Target, a bacterial pleckstrin homology domain-containing protein from the Terrabacteria group: MAELVREGPNLVVKLSAVEKAEAFHNDIRIPWSAVQSITVLDDAIHAVHGLKLPGSRLPGVFAIGTFKSANGTLFAAVHHHTPRGIKVTLLGEPYDTLIIGTPKPEEVIASLKQLGPG

Starting nanobody, numbered sequentially along the chain: QVQLVESGGGLVQAGGSLRLSCAASGSDTLIVTMGWYRQAPGKQRELVAAINVFGNTKYADSVKGRFTLSRDNAKNTVYLQMNSLKPEDTAVYYCNVGMNPEYWGQGTQVTVSS

A model of the two together, with the target as the first chain:
């Protein structure tokens, strides 16, 4: 399952080997200067929208990969069994939005709040 | 949802100072970047200053050295200290948090008289 973590100056979406293969993508590394906000989603499944790029589907995965719409480009990693998640809003990056399913999104945000000075 | 409460605007003579504040609240959101924009009559809204949770700041060239943006992470509050004010700084000042959709304050008028 995808994880959202801080690694130095970057916010990182860590993908499992299986998720990397399905998404045709390595871990996503975003500089913190590009991050605008990080929000709990009670329903990450309905937050995913747009046209998915072609690829294989994995059992239990609702959405993984890049989705394009008229309003922008998002990366999603969401499983059917984990409908809650996190929305990351970005500026100046190829993705405008990251949607990451996680069972305890409040704990992820609390972990990220242990950021540098502040 | 996120709510923004702005304060501190007003009328001041050129060379004077004002301090704006903006408090943001929202239980489901880590607000990473907060900033101030301004809009003068007949002009487009422009960035004045932005700050993130690490204290990294960005300023418009027209305000560098005169304005200082600071942030209290515990209160999700940013303060814009505006010194050496000029008539050209006259505008409505808006607090912004970078979210999708974007959240803006109601705006606070700053008027600098000659």
């Amino acid at each position: 399952m995808a994880e959202l973590v801080r690694e130095g100056p970057n916010l990182v979406v860590k993908l499992s080997a299986v998720e990397k293969a399905e998404a045709f993508h390595n871990d996503i590394r975003i500089p913190w200067s590009a991050v605008q906000s990080i929000t709990v989603l009670d329903d990450a499944i309905h937050a995913v929208h747009g046209l998915k790029l072609p690829g294989s589907r994995l059992p239990g995965v609702f959405a993984i990969g890049t989705f394009k719409s008229a309003n922008g480009t998002l990366f999603a990693a969401v499983h059917h069994h984990t409908p809650r998640g996190i929305k990351v809003t970005l500026l100046g990056e190829p993705y405008d939005t990251l949607i990451i399913g996680t069972p305890k999104p409040e704990e992820v945000i609390a972990s990220l709040k242990q950021l540098g000075p502040g | 949802q996120v709510q923004l409460v702005e304060s501190g605007g007003g009328l001041v003579q050129a060379g004077g100072s004002l301090r704006l504040s903006c408090a943001a609240s929202g239980s489901d959101t880590l607000i990473v970047t907060m900033g101030w924009y301004r809009q003068a009559p007949g002009k487009q809204r422009e960035l004045v200053a932005a700050i993130n949770v690490f204290g990294n700041t960005k300023y418009a060239d027209s305000v560098k050295g005169r304005f200082t943006l600071s942030r209290d992470n515990a209160k999700n509050t940013v303060y814009l200290q505006m010194n050496s004010l000029k008539p050209e700084d006259t505008a409505v000042y808006y607090c912004n948090v970078g979210m999708n959709p974007e959240y803006w304050g109601q705006g606070t008028q700053v008027t600098v008289s000659s």

Every structure here is computed, and every effect on binding is a judgment drawn from a predicted interface rather than a measurement.

## Phe54→Tyr

What does one added hydroxyl do, in the swap Phe54→Tyr in the binder's CDR2? It is predicted to impair binding, so the starting design remains the parent, the best design so far. Phe54 rests against the target's Arg6, Trp32, Leu115 and Gly116. The hydroxyl may be hard to accommodate there, but the mutant cannot be placed reliably on the target, leaving the cause uncertain.

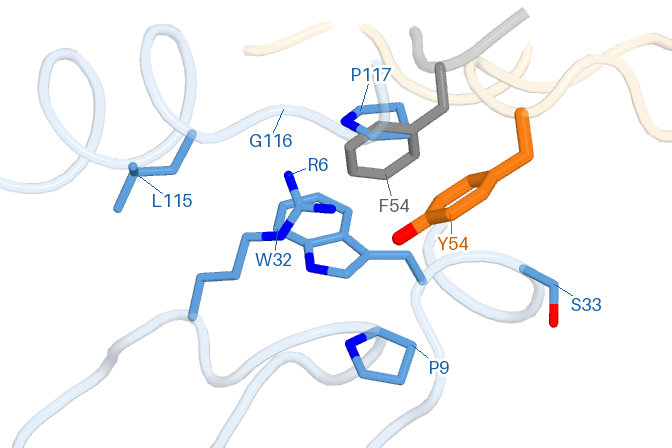
Phe54→Tyr near the target's Arg6, Trp32, Leu115 and Gly116, with the old side chain gray, the new one orange and target residues blue. Dashes in these pictures mark polar contacts in a single prediction; the text counts only contacts that most of the models share.

## Thr29→Ser

How much does a methyl group matter when Thr29→Ser removes one from CDR1? Computed binding goes down, and the parent stays. Thr29 hydrogen-bonds to Thr39 on a target strand. Serine also has a hydroxyl, so threonine's branching may help hold the local shape, though the mutant gives no dependable structure in which to check.

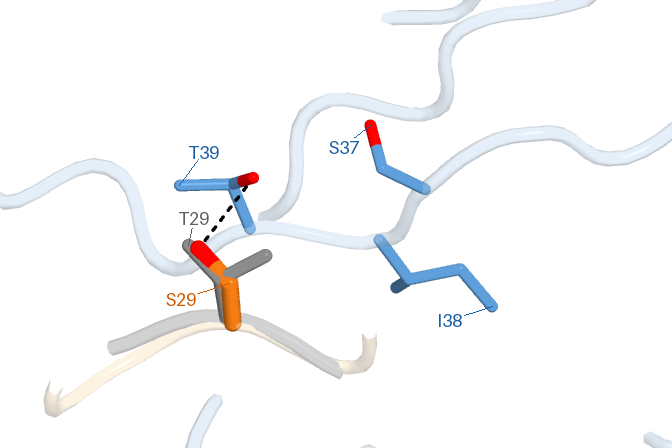
Thr29→Ser beside the target's Ser37, Ile38 and Thr39.

## Asp28→Arg and Phe54→Asp

What if Asp28→Arg in CDR1 comes together with Phe54→Asp in CDR2? The pair is predicted to stabilize the complex, and this mutant becomes the parent.

Like the aspartate before it, Arg28 lies against the target's Val40 and shares a backbone hydrogen bond with it, but it adds a salt bridge to the target's Asp42. Asp54 trades the ring's contacts for a salt bridge with the target's Arg6 and contact with Pro117. Each new charge thus meets an opposite one, a plausible source of the gain, though neither swap can be credited alone.

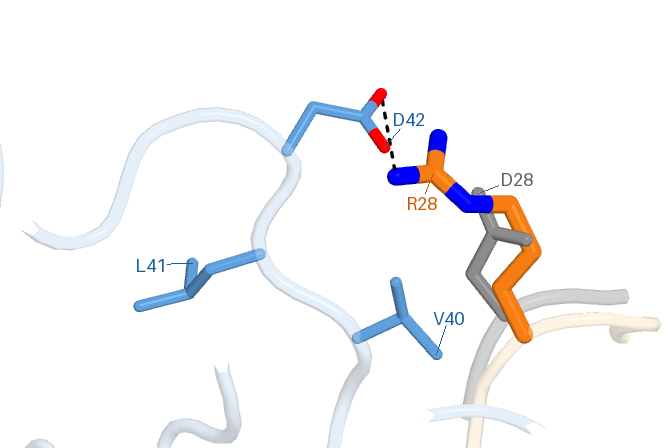
Asp28→Arg with the target's Val40, Leu41 and Asp42.

## Thr33→His

How does CDR1 respond to the ring brought in by Thr33→His? The modelled interaction gets weaker, so threonine is kept. Thr33 hydrogen-bonds to the backbone of the target's Val35, and both touches Gln36 and pairs with its backbone. His33 instead leans on the target's Ser33 and bonds to that backbone. The binder's Leu30 gains contact with the target's Trp32, apparently too little to repay the lost pairing.

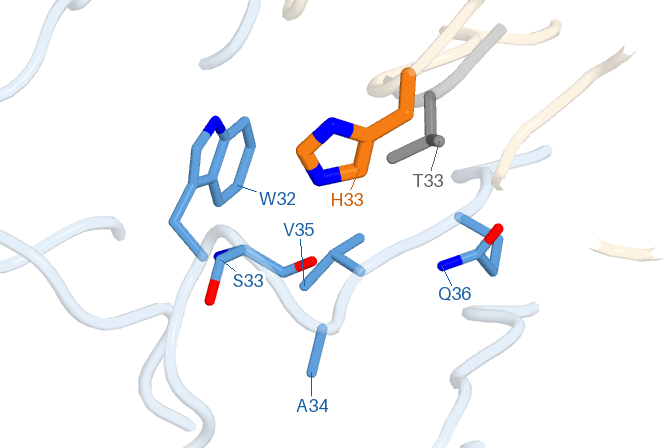
Thr33→His near the target's Ser33, Val35 and Gln36.

## Arg28→Leu

What follows when Arg28→Leu exchanges a charge for a hydrocarbon? Computed binding goes down sharply, and the swap is dropped. Leucine preserves both the contact and the backbone bond with the target's Val40, but loses the salt bridge to Asp42. That points to the charge pair as a major part of what arginine offers.

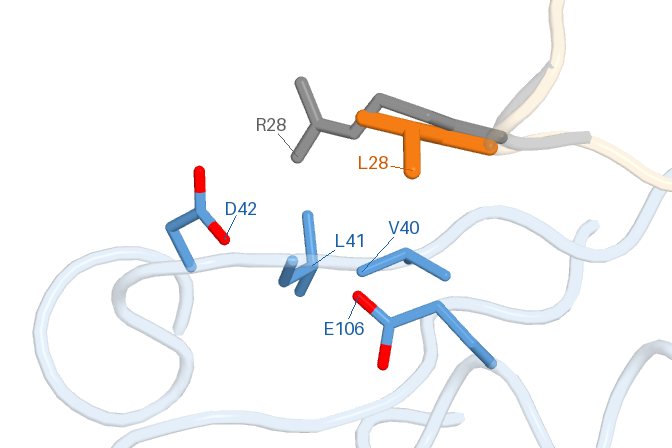
Arg28→Leu beside the target's Val40, Asp42 and Glu106.

## Arg28→Phe

And with an aromatic ring at the same position, Arg28→Phe? This is predicted to be severely damaging, so arginine stays. No trustworthy arrangement of the complex emerges. Phenylalanine, like leucine, cannot form a salt bridge with the target's Asp42, which suggests that bulk is no substitute for charge here.

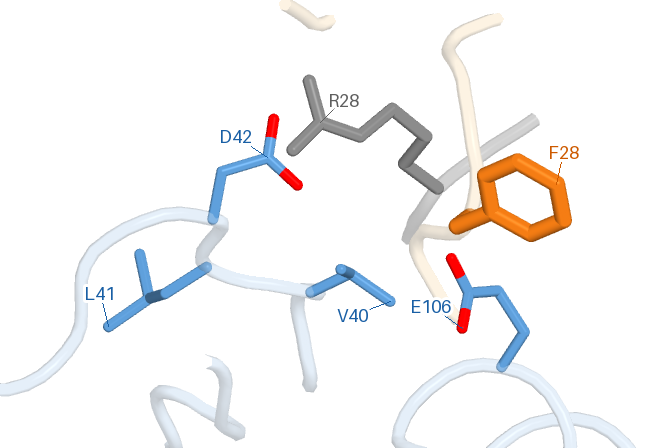
Arg28→Phe with the target's Val40, Asp42 and Glu106.

## Ile31→Asp and Asp54→Ser

What comes of combining Ile31→Asp in CDR1 with Asp54→Ser in CDR2? Together they are predicted to destabilize the complex greatly, and neither is kept. In the parent, Ile31 only grazes the target's Gln36, while Asp54 pairs with its Arg6. Serine cannot supply that salt bridge, and a new charge at 31 might disturb CDR1. With the mutant's placement unresolved and two swaps made, the blame cannot be divided.

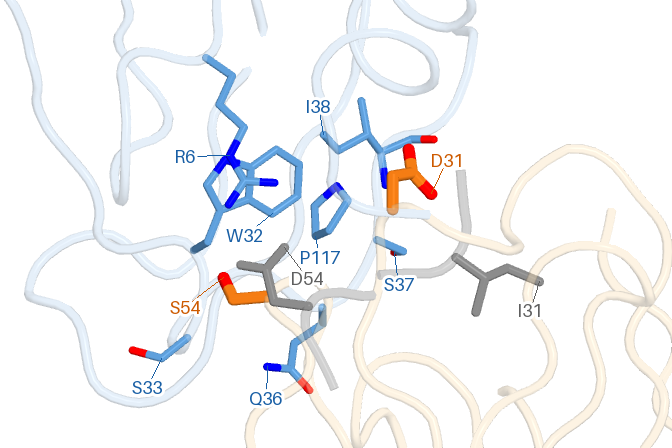
Ile31→Asp and Asp54→Ser laid onto the parent's pose, near the target's Arg6, Gln36 and Pro117.

## Val32→Asn

How does a polar amide fare in CDR1, with Val32→Asn? It is predicted to impair binding, and valine remains. Val32 nestles among the target's Trp32, Val35, Gln36 and Ile38, with a backbone bond to Gln36. Asparagine keeps the Gln36 interactions and bonds to the Val35 backbone, but gives up the nonpolar contacts. The binder also loses Thr33's bond to Val35 and Asp54's salt bridge to Arg6, so valine's fit may help seat other residues.

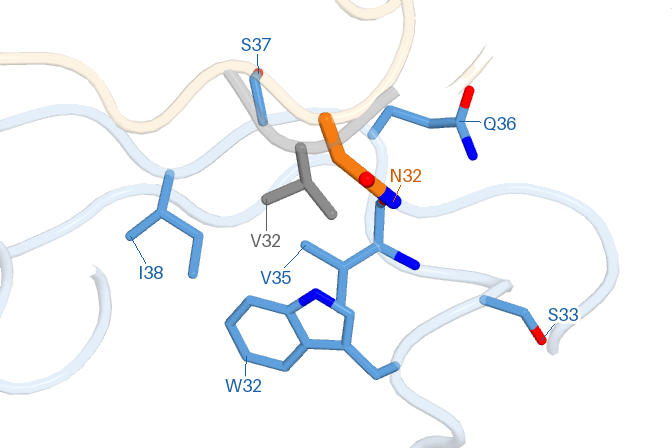
Val32→Asn among the target's Trp32, Val35, Gln36 and Ile38.

## Val32→Glu

What about a full charge there, Val32→Glu? The modelled interaction gets much weaker, leaving the parent in place. The prediction does not settle on a way for this mutant to dock. A likely reason is that valine's largely nonpolar site would strip water from a carboxylate without offering a compensating charge.

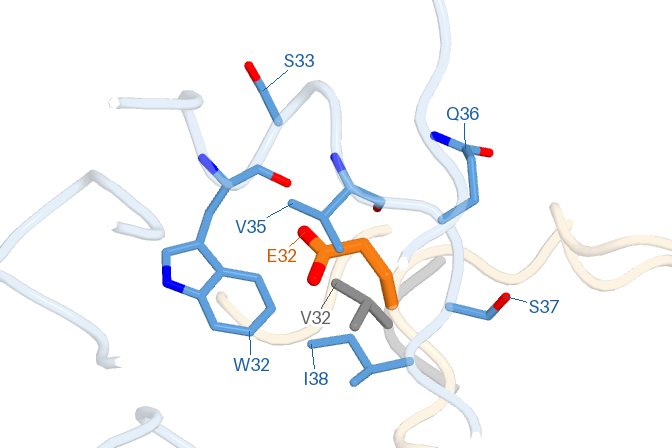
Val32→Glu laid onto the parent's pose, with the target's Trp32, Val35, Gln36 and Ile38.

## Leu30→Tyr

What happens when Leu30→Tyr puts a larger, aromatic side chain into CDR1? Computed binding goes up, making this the new parent. Leu30 touches the target's Ile38 and Lys113 and pairs with the Ile38 backbone. Tyrosine retains all of this and also reaches the target's Trp32 and Ile109. The ring seems to fill the space between the strand and the neighboring helices more completely.

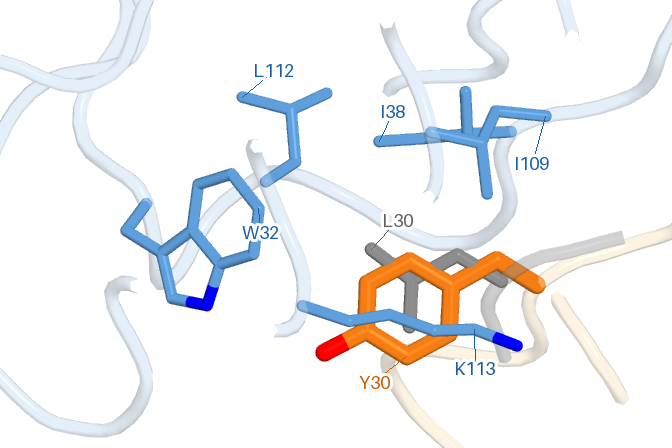
Leu30→Tyr among the target's Trp32, Ile38, Ile109 and Lys113.

## Tyr30→Glu

Suppose that ring gives way to an acid, Tyr30→Glu: what then? The swap is predicted to be highly damaging, and tyrosine is retained. Glu30 holds the backbone bond to the target's Ile38 and forms a salt bridge with Lys113, but no longer nestles against Trp32, Ile38 or Ile109. Here a charge pair appears to be worth much less than the nonpolar contact it displaces.

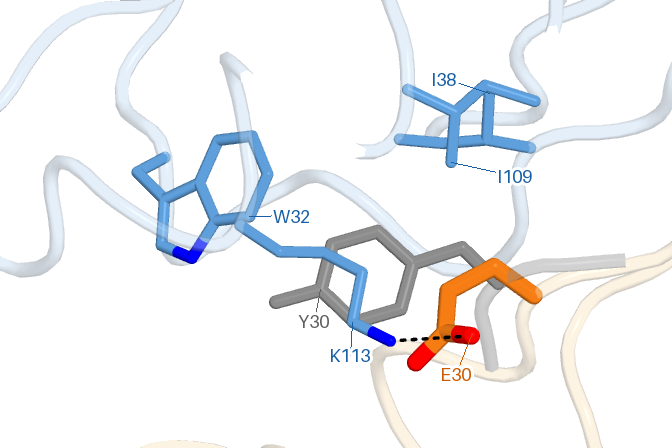
Tyr30→Glu with the target's Trp32, Ile38, Ile109 and Lys113.

## Glu102→Leu

What is the effect of removing a CDR3 charge through Glu102→Leu? It is predicted to be tolerated, with binding about unchanged, and the parent keeps glutamate. Neither side chain makes lasting contact with the target, which probably explains why so large a chemical change matters so little.

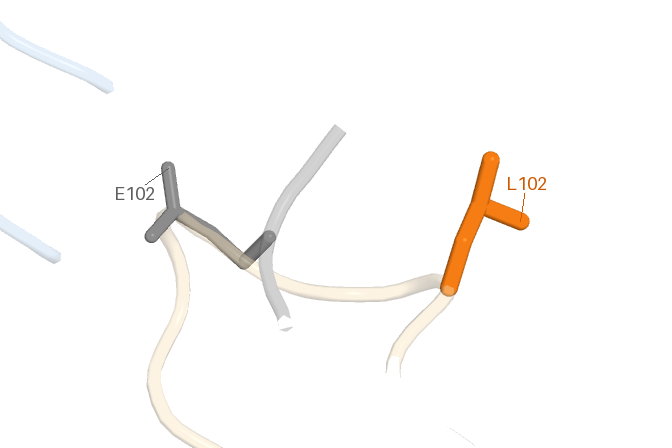
Glu102→Leu with the parent laid onto the mutant's pose and no target residue near enough to draw.

## Thr29→Val and Gly98→Val

How do two valines fare, Thr29→Val in CDR1 and Gly98→Val in CDR3? They are predicted to impair binding severely, and both are discarded. Valine lacks the hydroxyl that lets Thr29 bond to the target's Thr39. Gly98 just brushes the target's Gln36, and a branched side chain could restrict the backbone there. Either swap or both could be responsible, and no reliable model of the complex is available to decide.

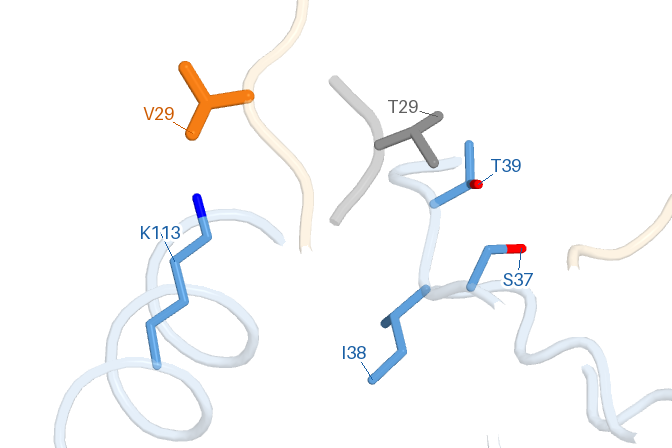
Thr29→Val laid onto the parent's pose, near the target's Ser37, Ile38 and Thr39.

## Met99→Gly

What if CDR3 sheds a whole side chain, with Met99→Gly? The modelled interaction gets stronger, and the mutant takes over as parent. Met99 lies against the target's Leu91, whereas glycine only skims Gln36, Thr89, Leu90 and Leu91. Next door, however, the binder's Asn100 gains a hydrogen bond to the backbone of the target's Asn71. Glycine's flexibility may let the loop settle where that bond can form.

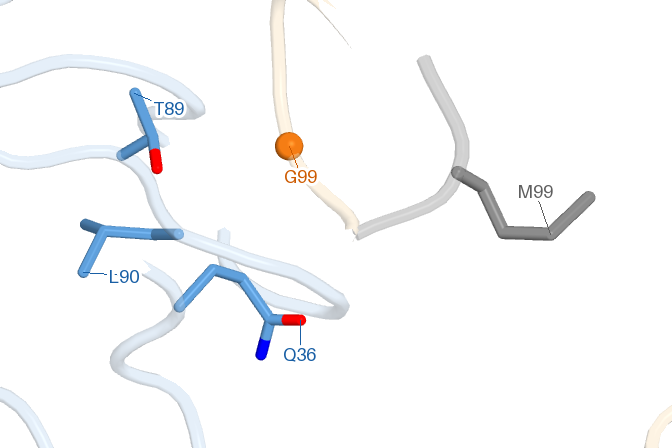
Met99→Gly with the parent laid onto the mutant's pose, beside the target's Gln36, Thr89 and Leu90.

## Gly99→Asn

What does a small polar side chain do at that spot, in Gly99→Asn? It is predicted to destabilize the complex, so glycine stays. Asn99 makes only glancing contact with the target's Leu91. Meanwhile the binder loses hydrogen bonds on either side, from the Gly98 backbone to the target's Gln36 and from Asn100 to its Asn71. This supports the idea that position 99 acts through loop shape.

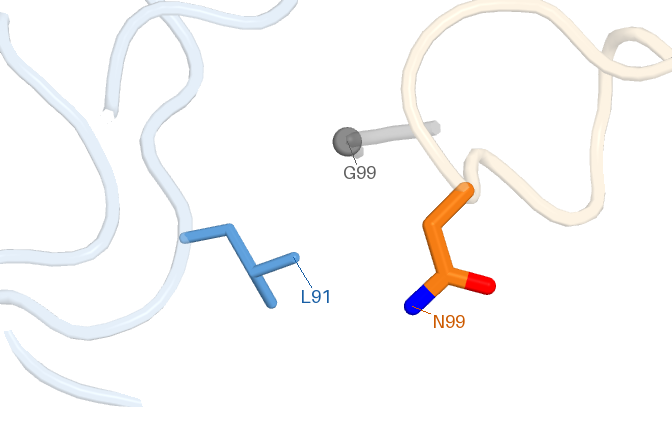
Gly99→Asn with the parent laid onto the mutant's pose, near the target's Leu91.

## Gly98→Leu

How does the neighboring glycine respond to Gly98→Leu? Computed binding goes down steeply, and the parent stands. Leucine keeps the backbone bond to the target's Gln36 and adds contact with Leu91, yet the binder's Asn100 again loses its bond to the target's Asn71. Bulk at 98 may shift the loop, which would also fit the earlier mutant carrying valine there.

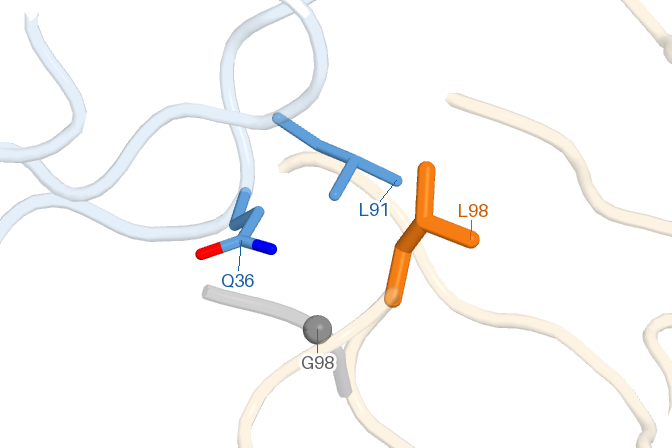
Gly98→Leu beside the target's Gln36 and Leu91.

## Tyr30→Phe and Asp54→Glu

What do Tyr30→Phe in CDR1 and Asp54→Glu in CDR2 do together? Computed binding holds about level, and the parent is not replaced. Phe30 meets the same target residues as tyrosine: Trp32, Ile38, Ile109 and Lys113. Glu54 maintains the salt bridge to the target's Arg6 while touching Trp32 instead of Pro117. Unless opposing effects cancel, the ring and the negative charge seem to matter more than the hydroxyl or the acid's length.

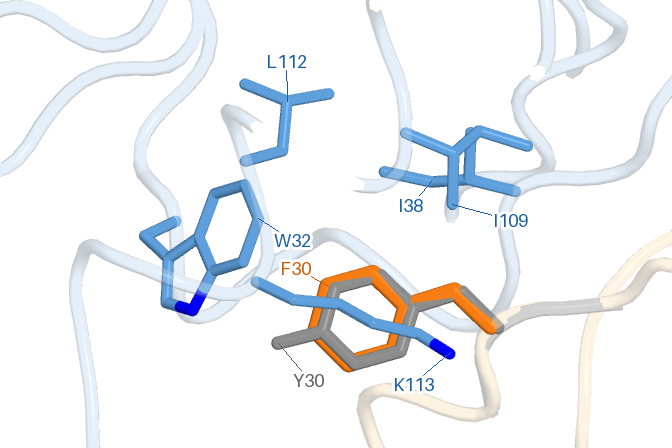
Tyr30→Phe among the target's Trp32, Ile38, Ile109 and Lys113.

## Val32→Thr

What happens when Val32→Thr replaces a methyl with a hydroxyl in CDR1? It is predicted to destabilize the complex greatly, and valine is kept. Threonine hydrogen-bonds to the target's backbone at Val35, Gln36 and Ser37, but loses contact with Trp32 and Ile38. Elsewhere the binder's Tyr30 leaves the target's Ile109, while Gly98 and Asn100 lose their bonds to Gln36 and Asn71. Since threonine has nearly valine's shape, nonpolar character appears to be what counts, as asparagine and glutamate also suggest.

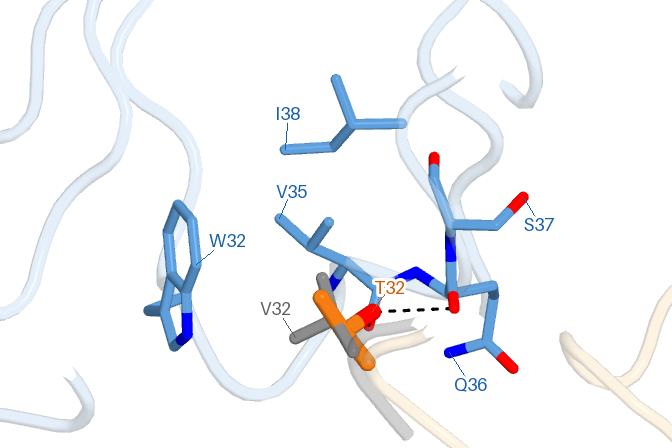
Val32→Thr with the target's Trp32, Val35, Gln36, Ser37 and Ile38.

## What this target wants

The best design overall carries Asp28→Arg, Leu30→Tyr, Phe54→Asp and Met99→Gly, which together are predicted to improve binding greatly over the start.

Its sequence: QVQLVESGGGLVQAGGSLRLSCAASGSRTYIVTMGWYRQAPGKQRELVAAINVDGNTKYADSVKGRFTLSRDNAKNTVYLQMNSLKPEDTAVYYCNVGGNPEYWGQGTQVTVSS

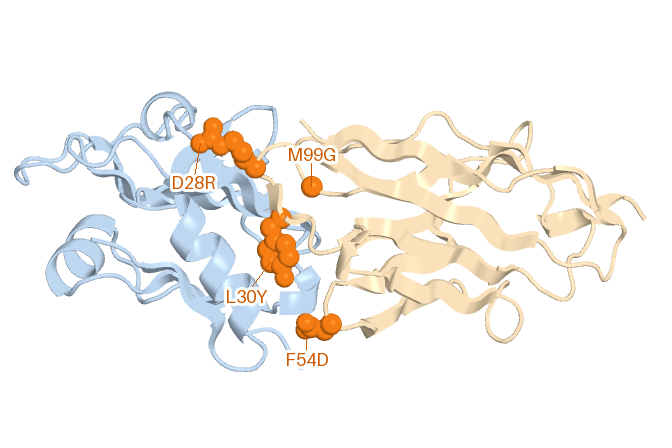
The whole final complex, with the target pale blue, the binder pale orange and side chains that differ from the start as orange spheres.

The predictions favor a binder whose CDR1 runs along the target's strand from Gln36 to Val40, pairing backbone to backbone through positions 28, 30, 32 and 33. Along this stretch they prefer an aromatic ring at 30 and nonpolar valine at 32, both against the target's Trp32 and Ile38, with hydrogen-bonding threonines at 29 and 33.

Around that core they favor complementary charges: arginine at 28 for the target's Asp42, despite the like charge of its Arg84 nearby, and an acid at 54 for its Arg6, although the acid is only ever changed alongside another swap. In CDR3, glycines at 98 and 99 appear to let Asn100 reach the target's Asn71.

The predictions argue against polar or charged residues at binder position 32, an acid at 30, hydrophobic replacements at 28, serine at 29, histidine at 33 and added bulk at 98 or 99. In these models, a new hydrogen bond or salt bridge does not make up for losing the nonpolar contacts at the center of the interface.